# Side-chain changes in a minibinder against a DUF4145 domain-containing protein

The target is a DUF4145 domain-containing protein. Its site is a largely helical surface with adjoining loops, where aliphatic side chains lie among asparagines and glutamines.

Target sequence: MKPQKEHSIRAYELLYDLEHALKKIITLTLPLQIKQDPTYSNLVNIIILNNLIPLNQDQLHHLTQTKVTRNQVCHMKPVIKEDIDNLRKVYSLAENVLMKLEHKDEMRKASRKQAYRKRVDNERRFGS

Starting binder, 70 residues: MTRRERLSPIADRLLPVYVRLHARLTALEAEKGPDAPEAVALRRFTRRYRRALARFQAEVLSQPAVNLNQ

This is the structural model for those sequences.
């Protein structure tokens, strides 16, 4: 078994999922239209500076550390188990926030759909 | 060099200042309580710093943002 190669692959997978989660959180919470592809660092900064994920001091440090881990993976540098554990912790925080936001968004869509159906039914009653 | 490429590194350099302010506030609240005058003052300053940097980054990355709830 090649632990260093396994660590790098696992870190890449976690970073892919984490970046996706951060983008979704930003999209669901901010009316921010980004004109160019944001870097991972840009996404992390938006999350931190707008309090989009509730973070204590340790968690804030862990999230900022993911920028370093991403640079290591992107440059094919070694990634240790502690970096992977950090990514898992940060992803869990992001995923929990995202799940709540997606549930809220689903409830909003369902409410709009019900209101539309009620309006259509009323229009049929007066359809000439 | 685009405006975004010139200005984006500034936000990255200023974020550690916010992280240090957050750490100082956390330690002060733990030592003296969240209602201590020093903690109240630092919390206000830290929030203002965070909001200003958030507005700066939003301006660098995108079109004018709607007023952010911060």

The binder presents two helices and a C-terminal loop to the site, which includes target Asn42, Ile48, Leu49 and Gln57. All structures and binding effects are computed rather than measured. Each step modifies the running best, and its changes are discarded unless stated otherwise.

## Step 1: H22E/R50A

Binder His22, in helix 1, hydrogen-bonds to target Gln57 and rests against Leu60. Binder Arg50, in helix 2, bonds to the target Leu49 backbone and contacts Asn51. H22E/R50A is expected to lower affinity greatly. The variant cannot be placed reliably on the target, perhaps because both polar anchors are disrupted.

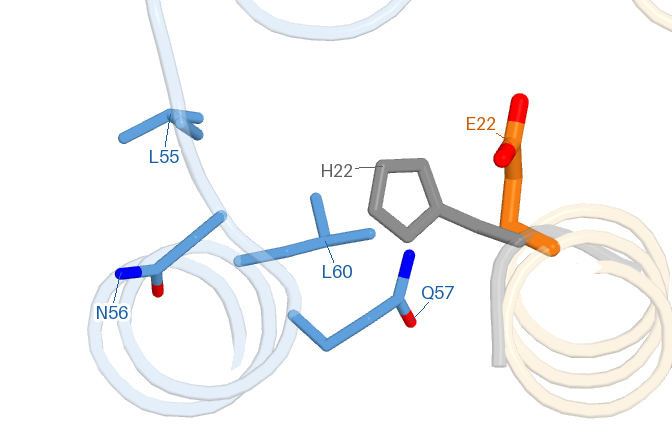
H22E near target Gln57 and Leu60, with the old side chain gray, the new one orange and target residues blue. Dashes in these pictures mark polar contacts in a single prediction; only those that persist from model to model count as bonds in the text.

## Step 2: H22Y/T26I/Q63T

Binder His22 and Thr26 meet target Gln57, while binder Gln63, in the loop, pairs backbones with target Gln33 and contacts Lys35. Following H22Y/T26I/Q63T, the predicted complex is much less stable. No clear arrangement emerges; larger side chains may crowd target Gln57.

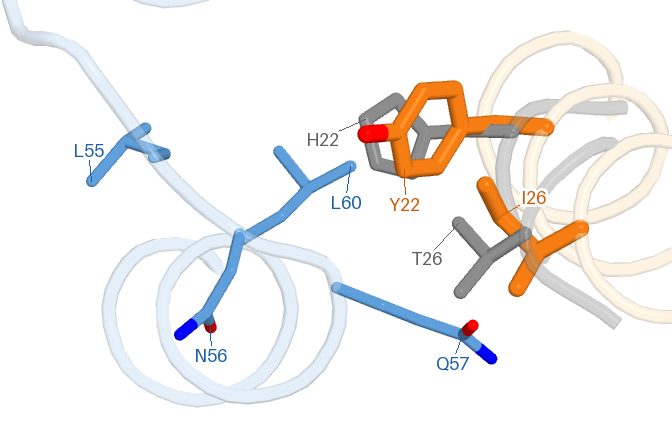
H22Y and T26I beside target Gln57 and Leu60.

## Step 3: R4Q/L61R

Binder Arg4, early in helix 1, hydrogen-bonds to target Asn42 and the Gln36 and Asp37 backbones. Binder Leu61, in helix 2, lies against target Asn42 and Ile46. R4Q/L61R sharply weakens predicted binding. The binding mode becomes uncertain, plausibly because glutamine lacks arginine's reach or because charge suits target Ile46 poorly.

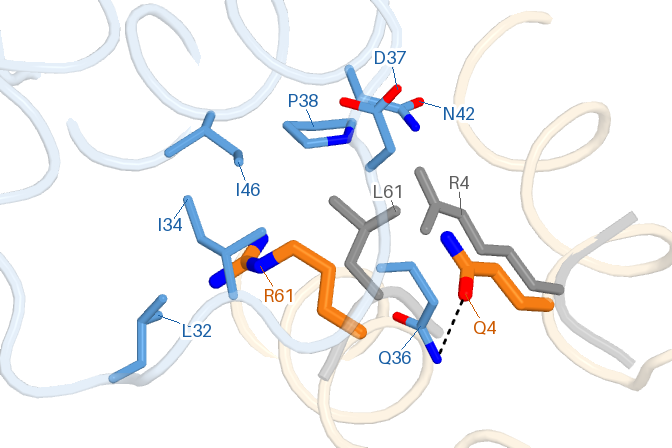
R4Q and L61R with target Gln36, Asp37, Asn42 and Ile46.

## Step 4: A58Y/S62D

Late in helix 2, binder Ala58 grazes target Leu32, and binder Ser62 grazes target Gln33 and Lys35. Against the running best, A58Y/S62D is predicted to bind far more weakly. Its placement is unresolved, and the slight original contacts do not explain why.

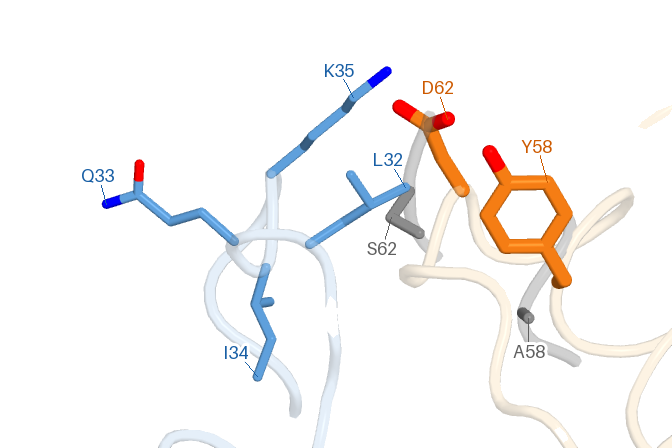
A58Y and S62D near target Leu32, Gln33 and Lys35.

## Step 5: T26V/R50L/L61A

Binder Thr26, Arg50 and Leu61 touch the target around Gln57, Leu49 and Ile46, respectively. The T26V/R50L/L61A variant, modelled with the target, appears to be a much weaker binder. It finds no dependable fit. Leucine cannot replace arginine's hydrogen bond and alanine offers little packing surface, so either loss could contribute.

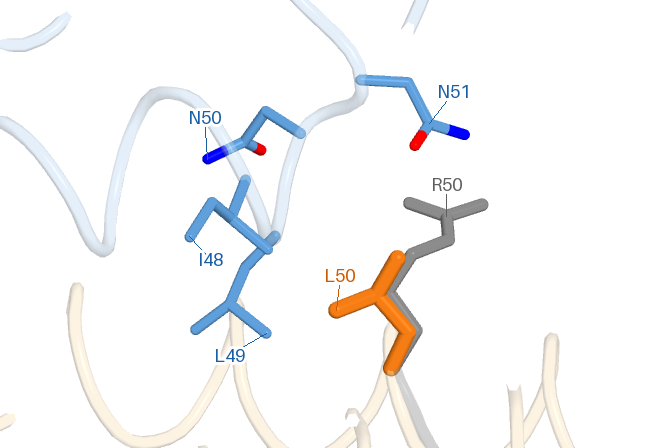
R50L overlaid on the earlier design's pose, near target Leu49 and Asn51.

## Step 6: S8A/L15V/V19T

Along helix 1, binder Ser8 hydrogen-bonds to target Asn42, binder Leu15 covers target Ile48 and Leu49, and binder Val19 meets target Leu60. S8A/L15V/V19T is expected to lower affinity. Ala8 has no lasting contact, Val15 touches target Asn45 and Leu49, and Thr19 retains target Leu60. Binder Arg4 also releases target Gln36 and Asp37. Lost hydrogen bonds and poorer coverage of target Ile48 are likely contributors.

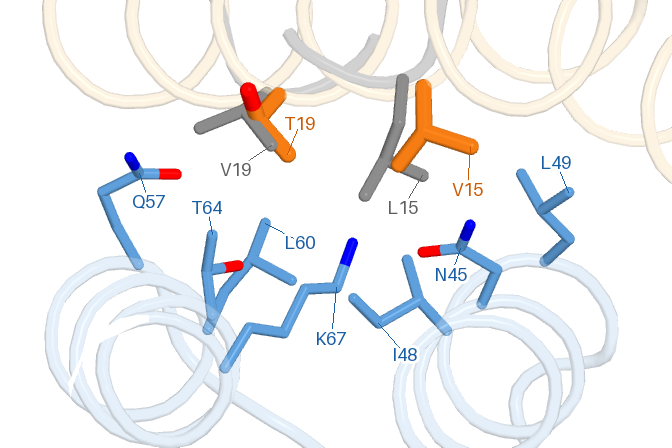
L15V and V19T with target Asn45, Ile48, Leu49 and Leu60.

## Step 7: R4K/Y18H

Binder Arg4 bonds to target Gln36, Asp37 and Asn42, and binder Tyr18, in helix 1, leans on target Ile48. Following R4K/Y18H, the computed complex is far less stable. Its geometry is uncertain. Lysine keeps the charge but may not reproduce arginine's branched hydrogen bonding, and histidine offers less nonpolar surface than tyrosine.

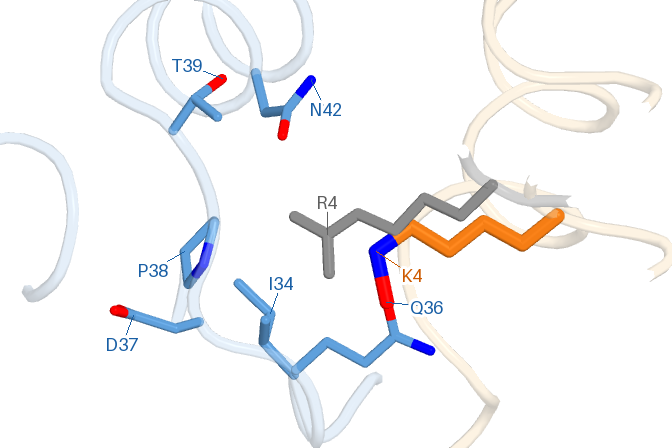
R4K beside target Gln36, Asp37 and Asn42.

## Step 8: L15I/A58F/V66Y

Binder Leu15 sits on target Ile48 and Leu49, binder Ala58 skims target Leu32, and binder Val66, in the loop, contacts target Pro31. L15I/A58F/V66Y greatly weakens predicted binding. No reliable complex results. As in step 4, an aromatic ring at binder position 58 may be too bulky, although neither step isolates it.

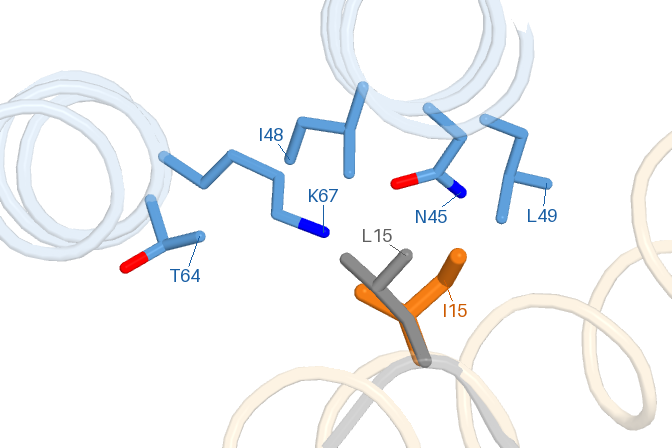
L15I near target Asn45, Ile48 and Leu49.

## Step 9: A23G/R48D

Binder Ala23, in helix 1, touches target Gln57 and bonds to it through its own backbone. Binder Arg48, in helix 2, has no persistent target contact. Against the running best, A23G/R48D is predicted to bind more strongly, and both changes are kept. Gly23 retains the hydrogen bond without the packing, and Asp48 stays off the interface. The contacts do not explain the gain.

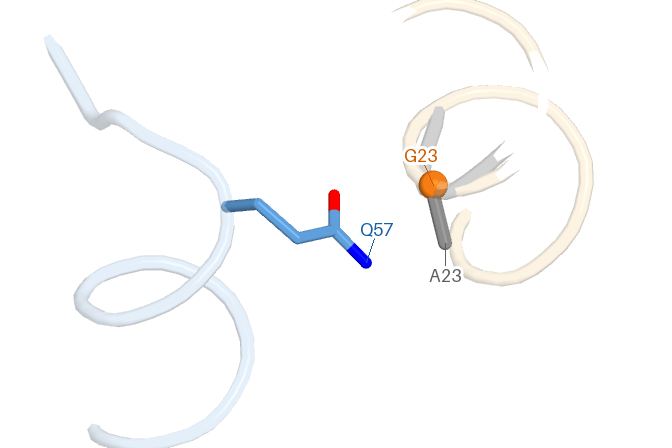
A23G beside target Gln57.

## Step 10: R50Y/Q57S

Binder Arg50 bonds to the target Leu49 backbone. The binder's own Gln57, in helix 2, contacts target Asn45 and bonds to the Ile46 backbone. The modelled R50Y/Q57S variant appears to bind much more weakly. Its position is poorly defined, possibly because neither replacement can reproduce those bonds.

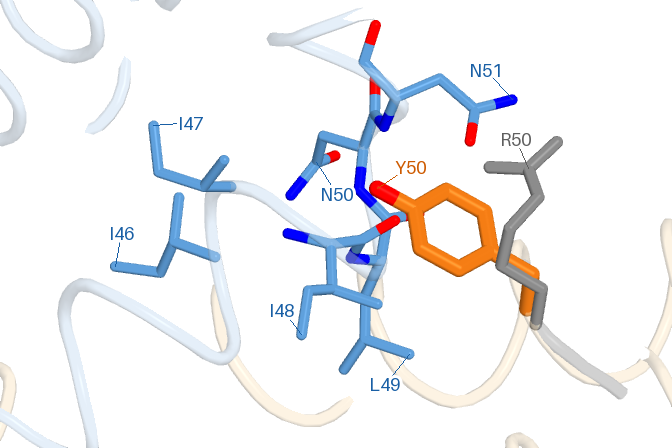
R50Y overlaid on the earlier design's pose, near target Leu49 and Asn51.

## Step 11: V19T/Q57L/A65V

Binder Val19 meets target Leu60, binder Gln57 engages target Asn45 and Ile46, and binder Ala65, in the loop, brushes target Gln36. V19T/Q57L/A65V is expected to lower affinity. Thr19 and Leu57 keep the same partners, but Leu57 lacks the hydrogen bond, and Val65 makes no regular contact. The cost may lie in that bond or, as in step 6, in placing a hydroxyl beside target Leu60.

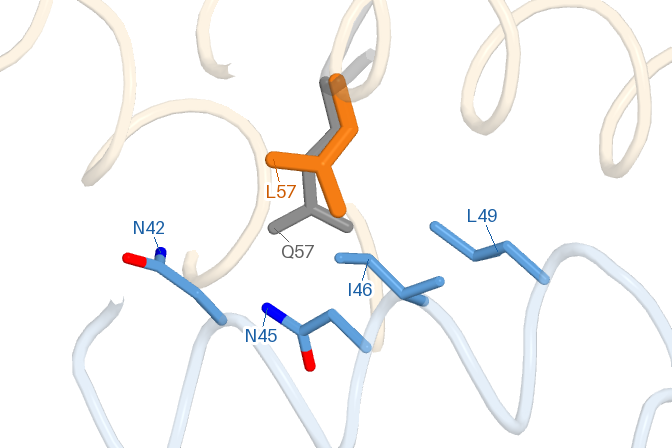
Q57L with target Asn45 and Ile46.

## Step 12: V19R/A58V

Binder Val19 rests on target Leu60, and binder Ala58 lies at the edge of target Leu32. Following V19R/A58V, the predicted complex is much less stable. No convincing fit is found. A long, charged side chain probably suits the nonpolar contact poorly, and valine may add unwelcome bulk to helix 2.

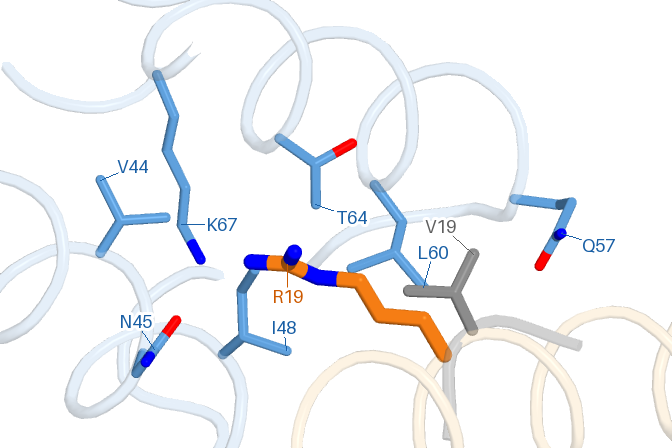
V19R overlaid on the earlier design's pose, near target Ile48, Leu60 and Thr64.

## Step 13: G23P/R50I/Q57K

Binder Gly23 bonds to target Gln57, while binder Arg50 and Gln57 bond to the target backbone at Leu49 and Ile46. G23P/R50I/Q57K severely weakens computed binding. The interface is unresolved. Proline may distort helix 1, and the isoleucine side chain cannot donate a hydrogen bond.

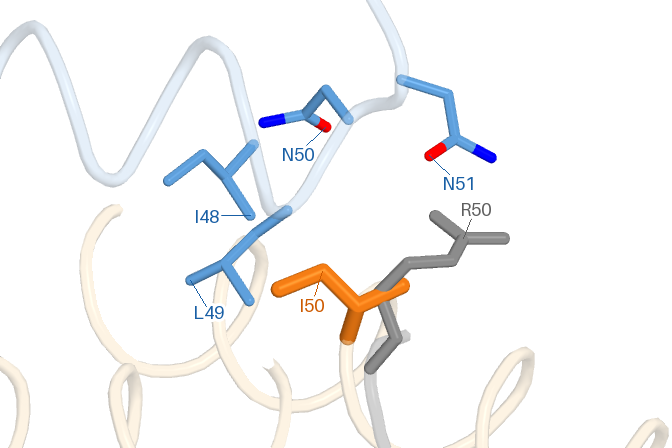
R50I overlaid on the earlier design's pose, near target Leu49 and Asn51.

## Step 14: S8D/S62K

Binder Ser8 hydrogen-bonds to target Asn42, and in the running best binder Ser62 bonds to the target Gln33 backbone. Against that design, S8D/S62K is predicted to bind more strongly, and both changes are carried forward. Asp8 keeps the bond to target Asn42, whereas Lys62 only brushes target Gln33 and Lys35. A carboxylate may accept that bond better than a hydroxyl, but the two changes are not separated.

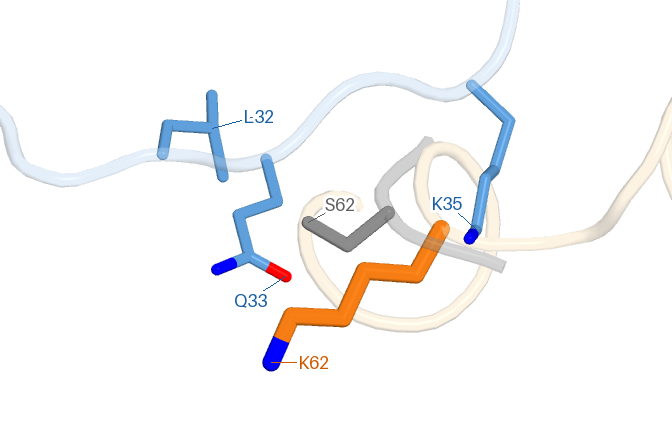
S62K near target Leu32, Gln33 and Lys35.

## Step 15: G23F/R50K

Binder Gly23 bonds to target Gln57, and binder Arg50 engages target Leu49 and Asn51. The modelled G23F/R50K variant appears to be a far weaker binder. Its placement is unreliable. Phenylalanine may obstruct the close approach to target Gln57, or lysine may lack the bonding geometry of arginine.

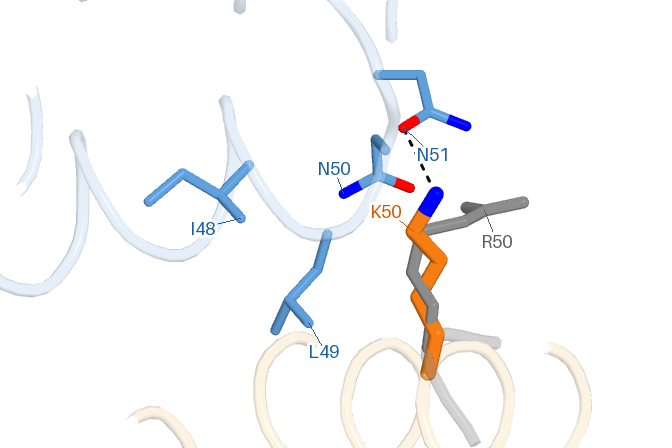
R50K beside target Leu49 and Asn51.

## Step 16: P16E/V60I/L68P

Binder Pro16 (helix 1), Val60 (helix 2) and Leu68 (loop) have no sustained target contact. P16E/V60I/L68P is expected to raise affinity and becomes the running best. Of the new residues, only Ile60 reaches the target, grazing Gln36.

Binder Leu61 gains a backbone pairing with target Gln36 and trades target Ile46 for Pro38. Binder Gln57 shifts its hydrogen bond from target Ile46 to Asn45, and binder Arg4 loses its bond to the target Gln36 backbone. The benefit seems indirect, perhaps reflecting a more regular helix 1 without Pro16.

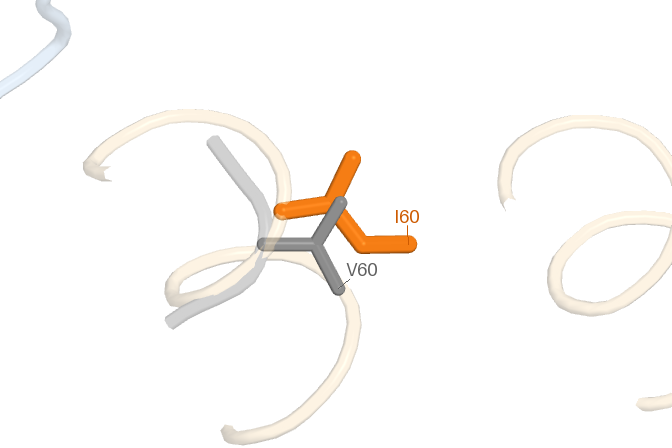
V60I, with no target residue close enough to be drawn.

## Step 17: R4P/L15F/L61Y

Binder Arg4 bonds to target Gln36 and Asn42, and binder Leu15 covers target Asn45, Ile48 and Leu49. Binder Leu61 pairs backbones with target Lys35 and Gln36 and touches Pro38 and Asn42. Following R4P/L15F/L61Y, the computed complex is far less stable.

Phe15 keeps the same partners, but Pro4 merely touches target Gln36, and Tyr61 loses the backbone pairing while bonding to target Asn42. Binder Asp8 and Gly23 lose their hydrogen bonds, and binder Asp12 its salt bridge to target Lys67, although binder Thr26 regains target Gln57. Such scattered losses suggest that the whole binder sits differently.

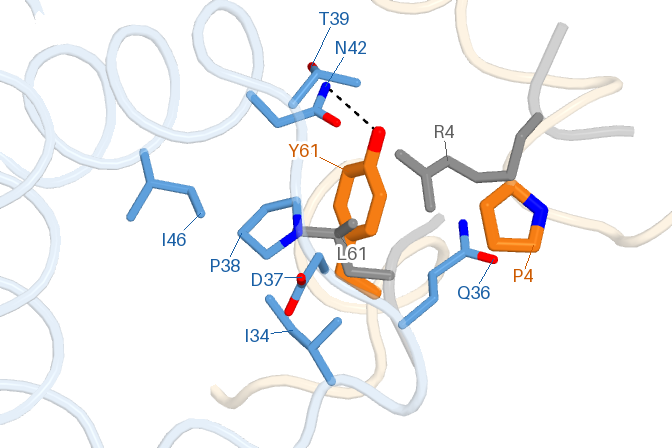
R4P and L61Y with target Gln36, Pro38 and Asn42.

## Step 18: I60E/K62D

Binder Ile60 lightly contacts target Gln36, as binder Lys62 does target Gln33 and Lys35. Against the running best, I60E/K62D is predicted to bind more weakly. Glu60 has no stable contact, while Asp62 forms a salt bridge with target Lys35. Binder Leu61 loses its pairing with target Lys35, binder Tyr18 leaves target Leu49, and binder Gln57 exchanges its bond to target Asn45 for backbone bonds. These shifts may outweigh the new charge pair.

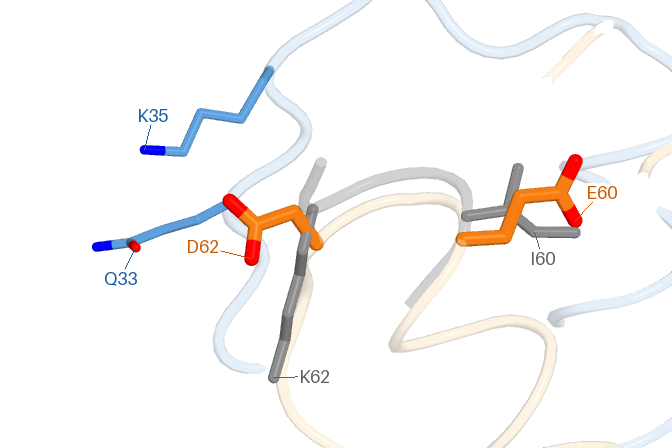
I60E and K62D with target Gln33 and Lys35.

## The final design and what the target favors

The overall best comes from step 16, carries S8D/P16E/A23G/R48D/V60I/S62K/L68P, and is predicted to bind far better than the start.

Final sequence: MTRRERLDPIADRLLEVYVRLHGRLTALEAEKGPDAPEAVALRRFTRDYRRALARFQAEILKQPAVNPNQ

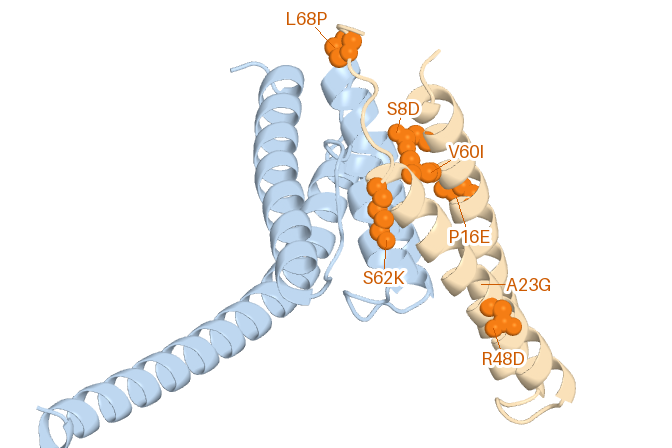
The final complex, with the target pale blue, the binder pale orange and side chains that differ from the start as orange spheres.

The predictions favor a nonpolar center, with binder Leu15, Tyr18, Leu53 and Ala54 over the target's Ile48 and Leu49 patch, and binder Val19 against target Leu60. Around it they favor side chains that hydrogen-bond: binder Arg4 and Asp8 at target Asn42, binder Asp12 at target Ser41, Asn45 and Lys67, binder His22 at target Gln57, binder Gln57 at target Asn45, and binder Arg50 at the target Leu49 backbone. Binder Gly23 and Leu61 add bonds through their own backbones.

The predictions disfavor variants that replace binder Arg4, His22, Arg50 or Gln57, alter Leu15 or Leu61, put polarity at position 19, add bulk at 58, or place proline or phenylalanine at 23. Because changes always come in groups, these preferences are inferences. The predicted gains come from modest changes at the rim or away from the interface that leave the nonpolar center intact.